A nanobody against ribosomal protein uS8, change by change

The starting design is a 120-residue nanobody modelled against the small ribosomal subunit protein uS8 from Candidatus Woykebacteria. It sits mainly on a set of target strands, reaching neighbouring loops and a helix. Structures and outcomes here are computed, so every gain, loss or tie in binding is a prediction rather than a measurement.

Target sequence: MISDPIADMLTTIKNGYMAKKEVVRVPSSEFKKKLLKKLVDLEYIKSVIVDDSGKKIDIELLYRNSSPGIVRVKRISKPSLRVYVSKKRLPKVSLLSTIILSTPAGLLTAFEARGKGVGGEVICEVW

Starting nanobody: DVQLVESGGGLVQPGGSLRLSCAASGDISSILAMGWYRQAPGKQRELVATIFVTGATYYADSVKGRFTISRDNAKNTVYLQMNSLRPEDTAVYYCNAAKPLEGLDAKNYWGQGTLVTVSS

The two are predicted to dock like this:
Amino acid sequence: MISDPIADMLTTIKNGYMAKKEVVRVPSSEFKKKLLKKLVDLEYIKSVIVDDSGKKIDIELLYRNSSPGIVRVKRISKPSLRVYVSKKRLPKVSLLSTIILSTPAGLLTAFEARGKGVGGEVICEVW
Amino acid sequence: DVQLVESGGGLVQPGGSLRLSCAASGDISSILAMGWYRQAPGKQRELVATIFVTGATYYADSVKGRFTISRDNAKNTVYLQMNSLRPEDTAVYYCNAAKPLEGLDAKNYWGQGTLVTVSS
Repeated sequence: MISDPIADMLTTIKNGYMAKKEVVRVPSSEFKKKLLKKLVDLEYIKSVIVDDSGKKIDIELLYRNSSPGIVRVKRISKPSLRVYVSKKRLPKVSLLSTIILSTPAGLLTAFEARGKGVGGEVICEVW
Repeated sequence: DVQLVESGGGLVQPGGSLRLSCAASGDISSILAMGWYRQAPGKQRELVATIFVTGATYYADSVKGRFTISRDNAKNTVYLQMNSLRPEDTAVYYCNAAKPLEGLDAKNYWGQGTLVTVSS
């Protein structure tokens, strides 16, 4: 039984990095595509492509001088306990990590959400 | 348009080896990944191996350690070296090339397939 597909994907990516894999493969969904696109744009992963069937996503992992693009992930809002914040309670922006929110304006980092003046569901933090 | 021409299939005894080739031609400049799929009689087509333009590879668990995918960029050709072949590897093998589309979707191109038979 899969109860948190987003957490499962983030774990697969982290485990792929820990195992020094070049590519990992996860089941596809529209939300996963959006989150993965964001991670590519932020350079936490190298590239992503959905396979011919539309059911699987291939994720090319990013290494810089053998250093993984992601060293840690934290799933914040979960199906068992959703976490929402208003614009006034947005997490502080860190130079060491990225917090990603789902907002009415799409998936945004905490930095972007602050600039746009929106709050949302706090999806995850990646390092 | 991308054209994919496969070669190298045939009949081989268990424990033997084959090397499949897939030559790509046409509008190939935006291909992100190429790979091999296989389909045995009565089964769904399954991924065997993928190679990205960067050289990054992925292998299905059933072929890890026995099959190697590689790419010759000068010839625009992808190879699948199949070692230690087993009867369960018997299938039609298809070359695939994927071009990215917007939203992470892909346009896929397929070869005609080449039959590999592993017979004891």

Residues are numbered sequentially along each chain, not by an antibody scheme. In the binder's CDR2 loop, Phe52 lies against target Val23, Ile49, Asp58 and Glu60, Thr54 hydrogen-bonds to Glu60, Thr57 hydrogen-bonds to Glu22, and Tyr58 rests on Val23 and Arg25. In CDR3, Leu104 reaches the target helix, Asp105 pairs with target Lys33, and Asn108 meets target Asp52. Binder Leu32 and Ala106 also touch target Ile49. Each variant makes one change to the parent sequence, meaning the best design so far.

The G55D variant is predicted to engage the target less strongly than the parent sequence does. Binder Gly55, in CDR2, only grazes target Glu22, and with aspartate there the model finds no reliable placement for the nanobody. The loop may need glycine's flexibility, or the new negative charge may be unwelcome near Glu22.

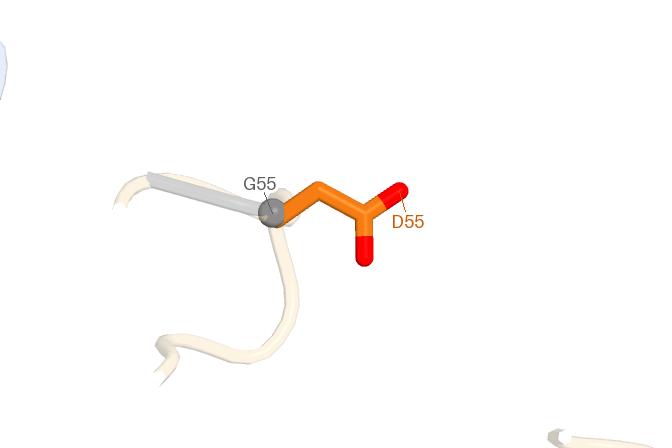
G55D, with no target residue near enough to draw; close-ups show the old side chain in gray, the new one in orange and target residues in blue. Here and below, any dashes link polar atoms that lie close in one sampled model; some don't hold up in repeat predictions, and the text doesn't count them.

The model suggests that F52M leaves affinity far lower than before. Binder Phe52 spans target Val23, Ile49, Asp58 and Glu60, whereas the methionine variant has no dependable binding mode. Methionine is also hydrophobic, but its flexible chain is probably a poor substitute for a broad, rigid ring.

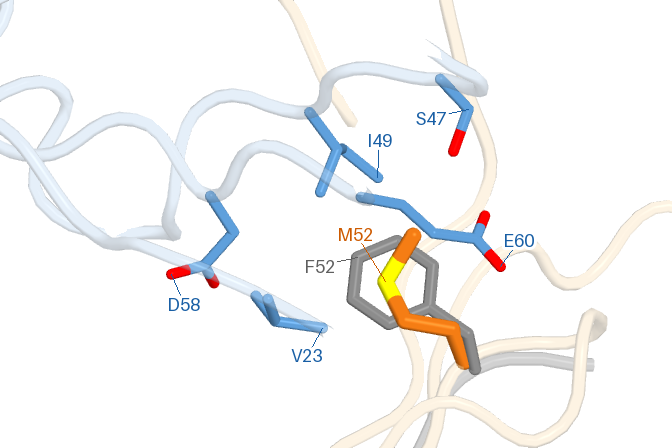
F52M laid onto the parent's pose, with target Val23, Ser47, Ile49, Asp58 and Glu60.

The G103Y variant's predicted affinity decreases sharply. Binder Gly103, in CDR3, has only a glancing contact with target Lys33, and the tyrosine version cannot be docked with confidence. That slight contact does not explain the loss, though replacing glycine could reshape the loop that presents Leu104 and Asp105.

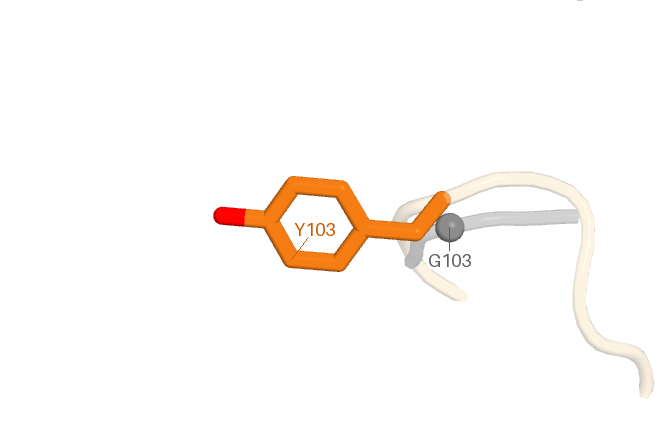
G103Y, with no target residue near enough to draw.

Modelled binding by the T54I variant trails that of the parent sequence by a wide margin. Binder Thr54 both touches and hydrogen-bonds to target Glu60, while the isoleucine variant's position is uncertain. Isoleucine keeps the branched shape but is larger and has no hydroxyl, which suggests that this carboxylate needs a small polar partner.

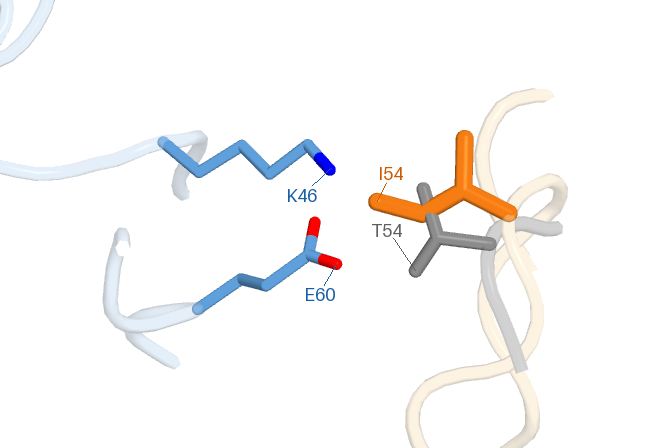
T54I, with target Lys46 and Glu60.

According to the prediction, the T50L variant binds better than the parent sequence. Binder Thr50, in CDR2, hardly reaches target Asp58, but the longer leucine settles against it. Leucine cannot pair with the charge, so the benefit plausibly comes from filling a gap. T50L is carried forward.

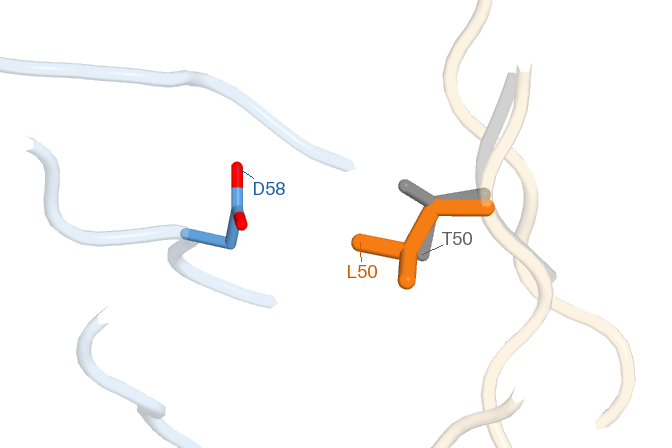
T50L, with target Asp58.

With F52M, now on the Leu50 parent, predicted binding is reduced. This time the complex can be read: binder Met52 keeps contact with target Glu60 but gives up Val23, Ile49 and Asp58, and binder Ala106 also loses Ile49. This supports the idea that methionine cannot cover the hydrophobic surface that the ring does.

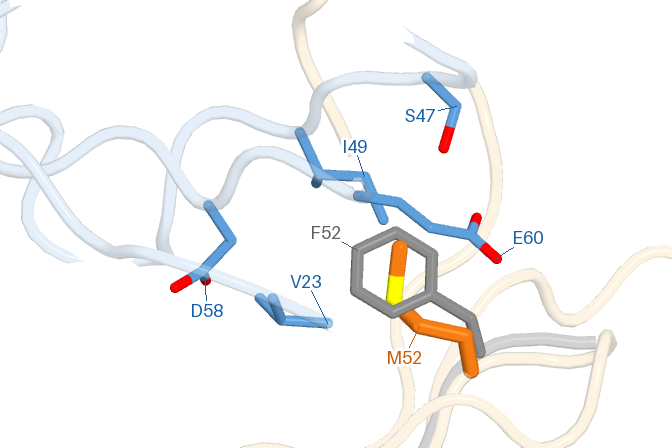
F52M, with target Val23, Ser47, Ile49, Asp58 and Glu60.

The F52Y variant is expected to engage the target much less strongly than the parent sequence does. Tyrosine adds only a hydroxyl to binder Phe52, yet the model no longer settles on a trustworthy arrangement. A ring lying among target Val23, Ile49, Asp58 and Glu60 may have no room for that extra group.

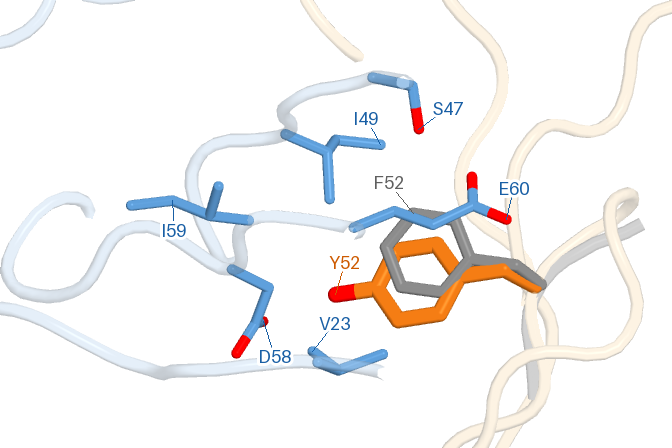
F52Y laid onto the parent's pose, with target Val23, Ser47, Ile49, Asp58, Ile59 and Glu60.

The model suggests that A56I leaves affinity well below its earlier level. Binder Ala56, in CDR2, tucks against target Glu22 and Glu60, and isoleucine there yields no convincing complex. A bulky, branched hydrocarbon probably crowds these charged residues where a methyl group fits.

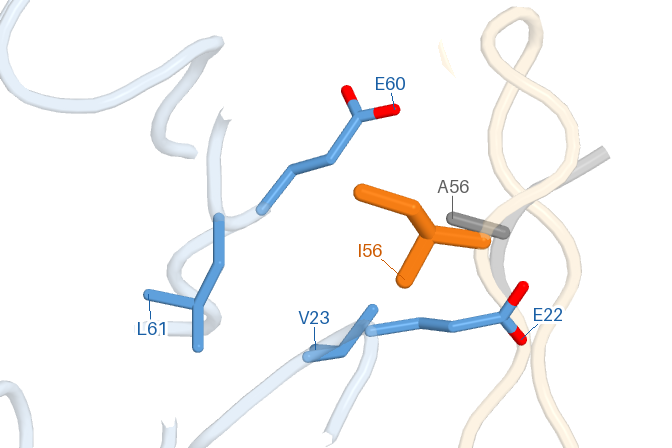
A56I laid onto the parent's pose, with target Glu22, Val23, Glu60 and Leu61.

The L104V variant's computed affinity increases greatly. Binder Leu104 nestles against target Lys33, Lys37 and Val48, and its backbone hydrogen-bonds to that of target Val50. Valine keeps all of this and also packs against Val50. Being shorter and well suited to an extended backbone, it may sit more snugly between helix and strand. L104V joins T50L in the parent sequence.

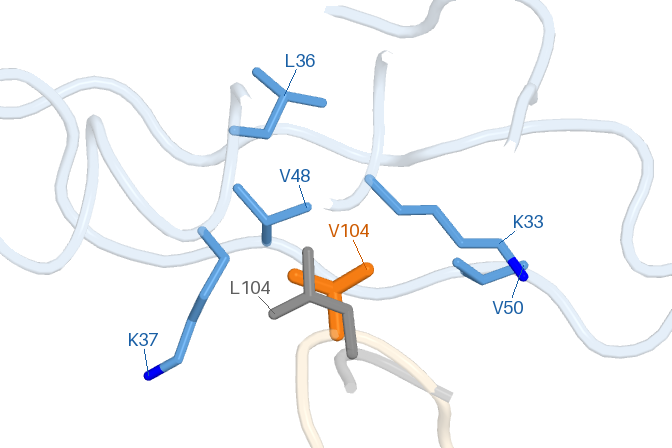
L104V, with target Lys33, Leu36, Lys37, Val48 and Val50.

Predicted binding by the I28T variant resembles that of the parent sequence. Neither isoleucine nor threonine at this CDR1 position makes a lasting contact with the target, which likely explains why the switch in polarity matters so little. The parent keeps Ile28.

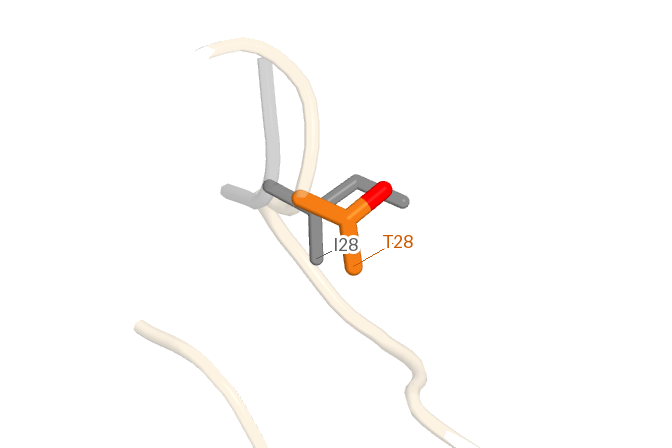
I28T, with no target residue near enough to draw.

According to the prediction, F52Y on the parent carrying Leu50 and Val104 binds far worse than that parent. Here binder Phe52 touches target Val23, Ile49 and Glu60, and tyrosine lets go of Ile49. Binder Leu50 also loses its packing on target Asp58, as does binder Thr54 on Glu60. The hydroxyl seems to displace the ring and unsettle its CDR2 neighbours.

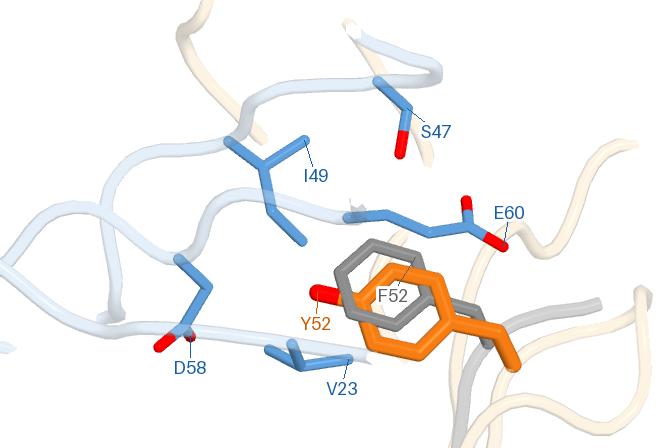
F52Y, with target Val23, Ser47, Ile49, Asp58 and Glu60.

After F52D, modelled binding is heavily reduced, and the nanobody has no credible placement. The change removes the ring that covers target Val23 and Ile49 and puts a negative charge near target Asp58 and Glu60. Repulsion may contribute, but uncharged methionine and tyrosine also fare poorly, so the common cause is probably the loss of phenylalanine's fit.

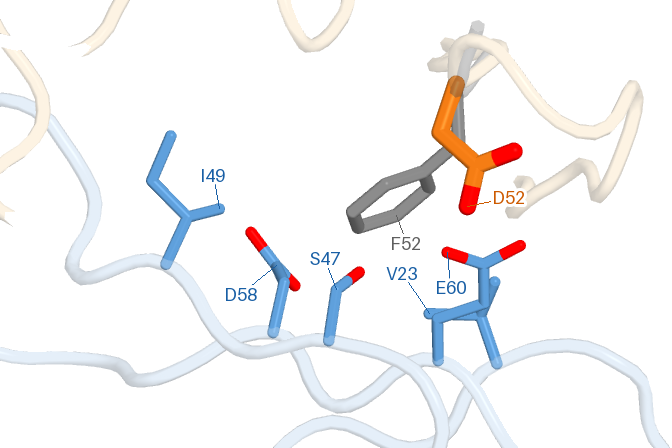
F52D laid onto the parent's pose, with target Val23, Ser47, Ile49, Asp58 and Glu60.

The Y58V variant is predicted to engage the target far less strongly than the parent sequence does. Binder Tyr58 lies on target Val23 and Arg25, and with valine the docking becomes uncertain. An aromatic ring offers a broad face to both a hydrophobic side chain and an arginine, and valine is likely too short to do that job.

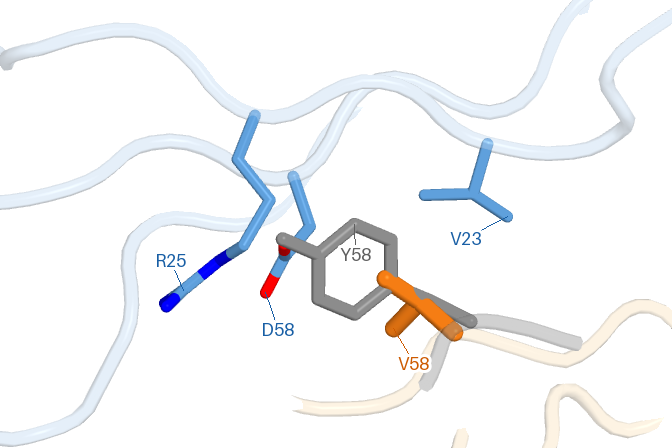
Y58V, with target Val23, Arg25 and Asp58.

The model suggests that D105G leaves affinity much lower than before. Binder Asp105 forms a salt bridge with target Lys33, whereas glycine makes no persistent contact, and neighbouring Ala106 comes away from target Ile49. The loss probably reflects the missing charge pair, perhaps together with a looser CDR3.

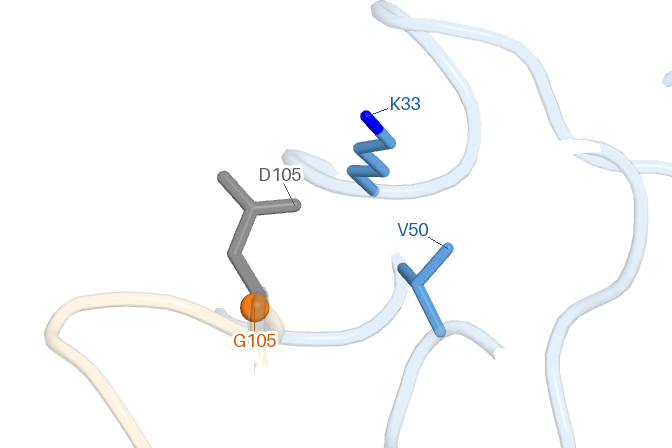
D105G, with target Lys33 and Val50.

The N108H variant's predicted affinity increases. Binder Asn108 touches and hydrogen-bonds to target Asp52. Histidine hydrogen-bonds to the backbone of target Val50 and Asp52 and lies against both Asp51 and Asp52, while binder Trp110, in the framework, gains a hydrogen bond to Asp52. Binder Val104 loses its packing on Val50, but the polar ring's wider reach along this acidic loop appears to outweigh that. N108H is carried forward.

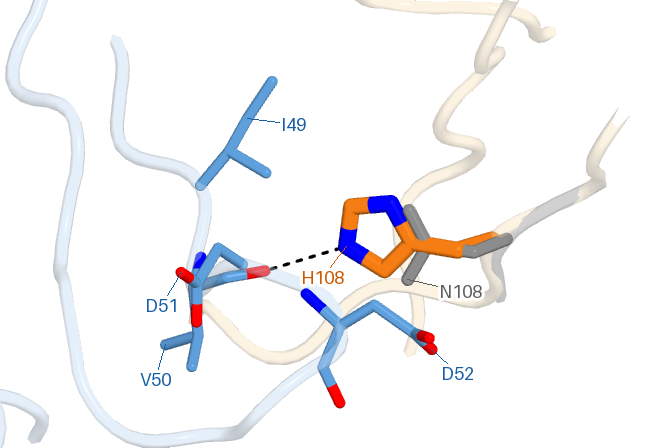
N108H, with target Ile49, Val50, Asp51 and Asp52.

Computed binding by the A33W variant falls far behind that of the parent sequence. Binder Ala33, in CDR1, only brushes target Ile49. Tryptophan packs against it, and binder Phe52 regains contact with target Asp58. These gains do not explain the outcome; strain from so large a ring is one possibility. Added contact alone need not make a better design, and the parent keeps Ala33.

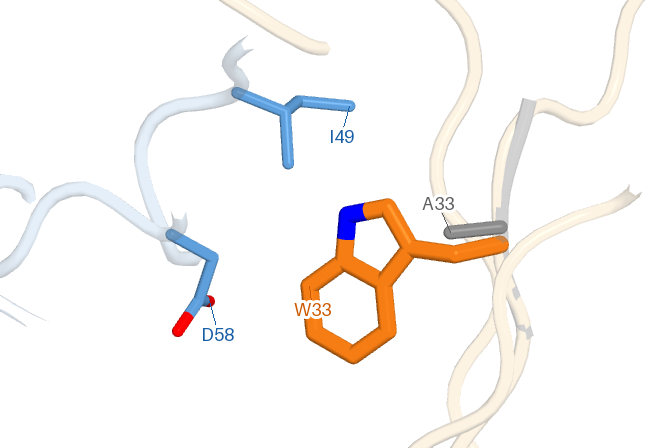
A33W, with target Ile49 and Asp58.

The best design overall combines T50L, L104V and N108H. It is predicted to bind far better than the starting nanobody, and its interface is modelled with confidence.

Final nanobody: DVQLVESGGGLVQPGGSLRLSCAASGDISSILAMGWYRQAPGKQRELVALIFVTGATYYADSVKGRFTISRDNAKNTVYLQMNSLRPEDTAVYYCNAAKPLEGVDAKHYWGQGTLVTVSS

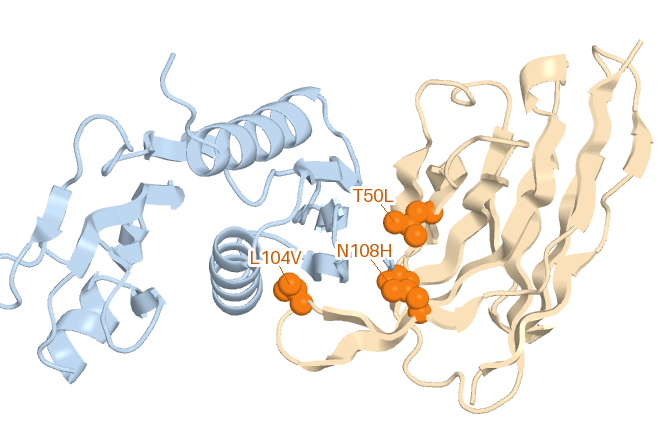
The final complex, with the target in pale blue, the binder in pale orange and the side chains that differ from the start as orange spheres.

On the target's strands, the predictions favor close-fitting hydrophobic and aromatic side chains: binder Phe52 over target Val23 and Ile49, binder Tyr58 on Val23 and Arg25, and binder Leu50 against Asp58. Near target Glu22 and Glu60 they favor small residues, with binder Ala56 for fit and Thr54 and Thr57 supplying hydrogen bonds. In CDR3 they favor a compact valine at 104 between helix and strand, with its backbone bonded to target Val50, an aspartate at 105 facing target Lys33, and a histidine at 108 along the acidic loop, beside binder Trp110.

The predictions argue against methionine, tyrosine or aspartate in place of binder Phe52, against trimming Tyr58 or Asp105, and against isoleucine at 54 or 56. They also disfavor aspartate at Gly55 and large rings at Ala33 or Gly103, even though those binder residues scarcely meet the target. What they reward is a modest adjustment of shape that preserves the existing polar pairings.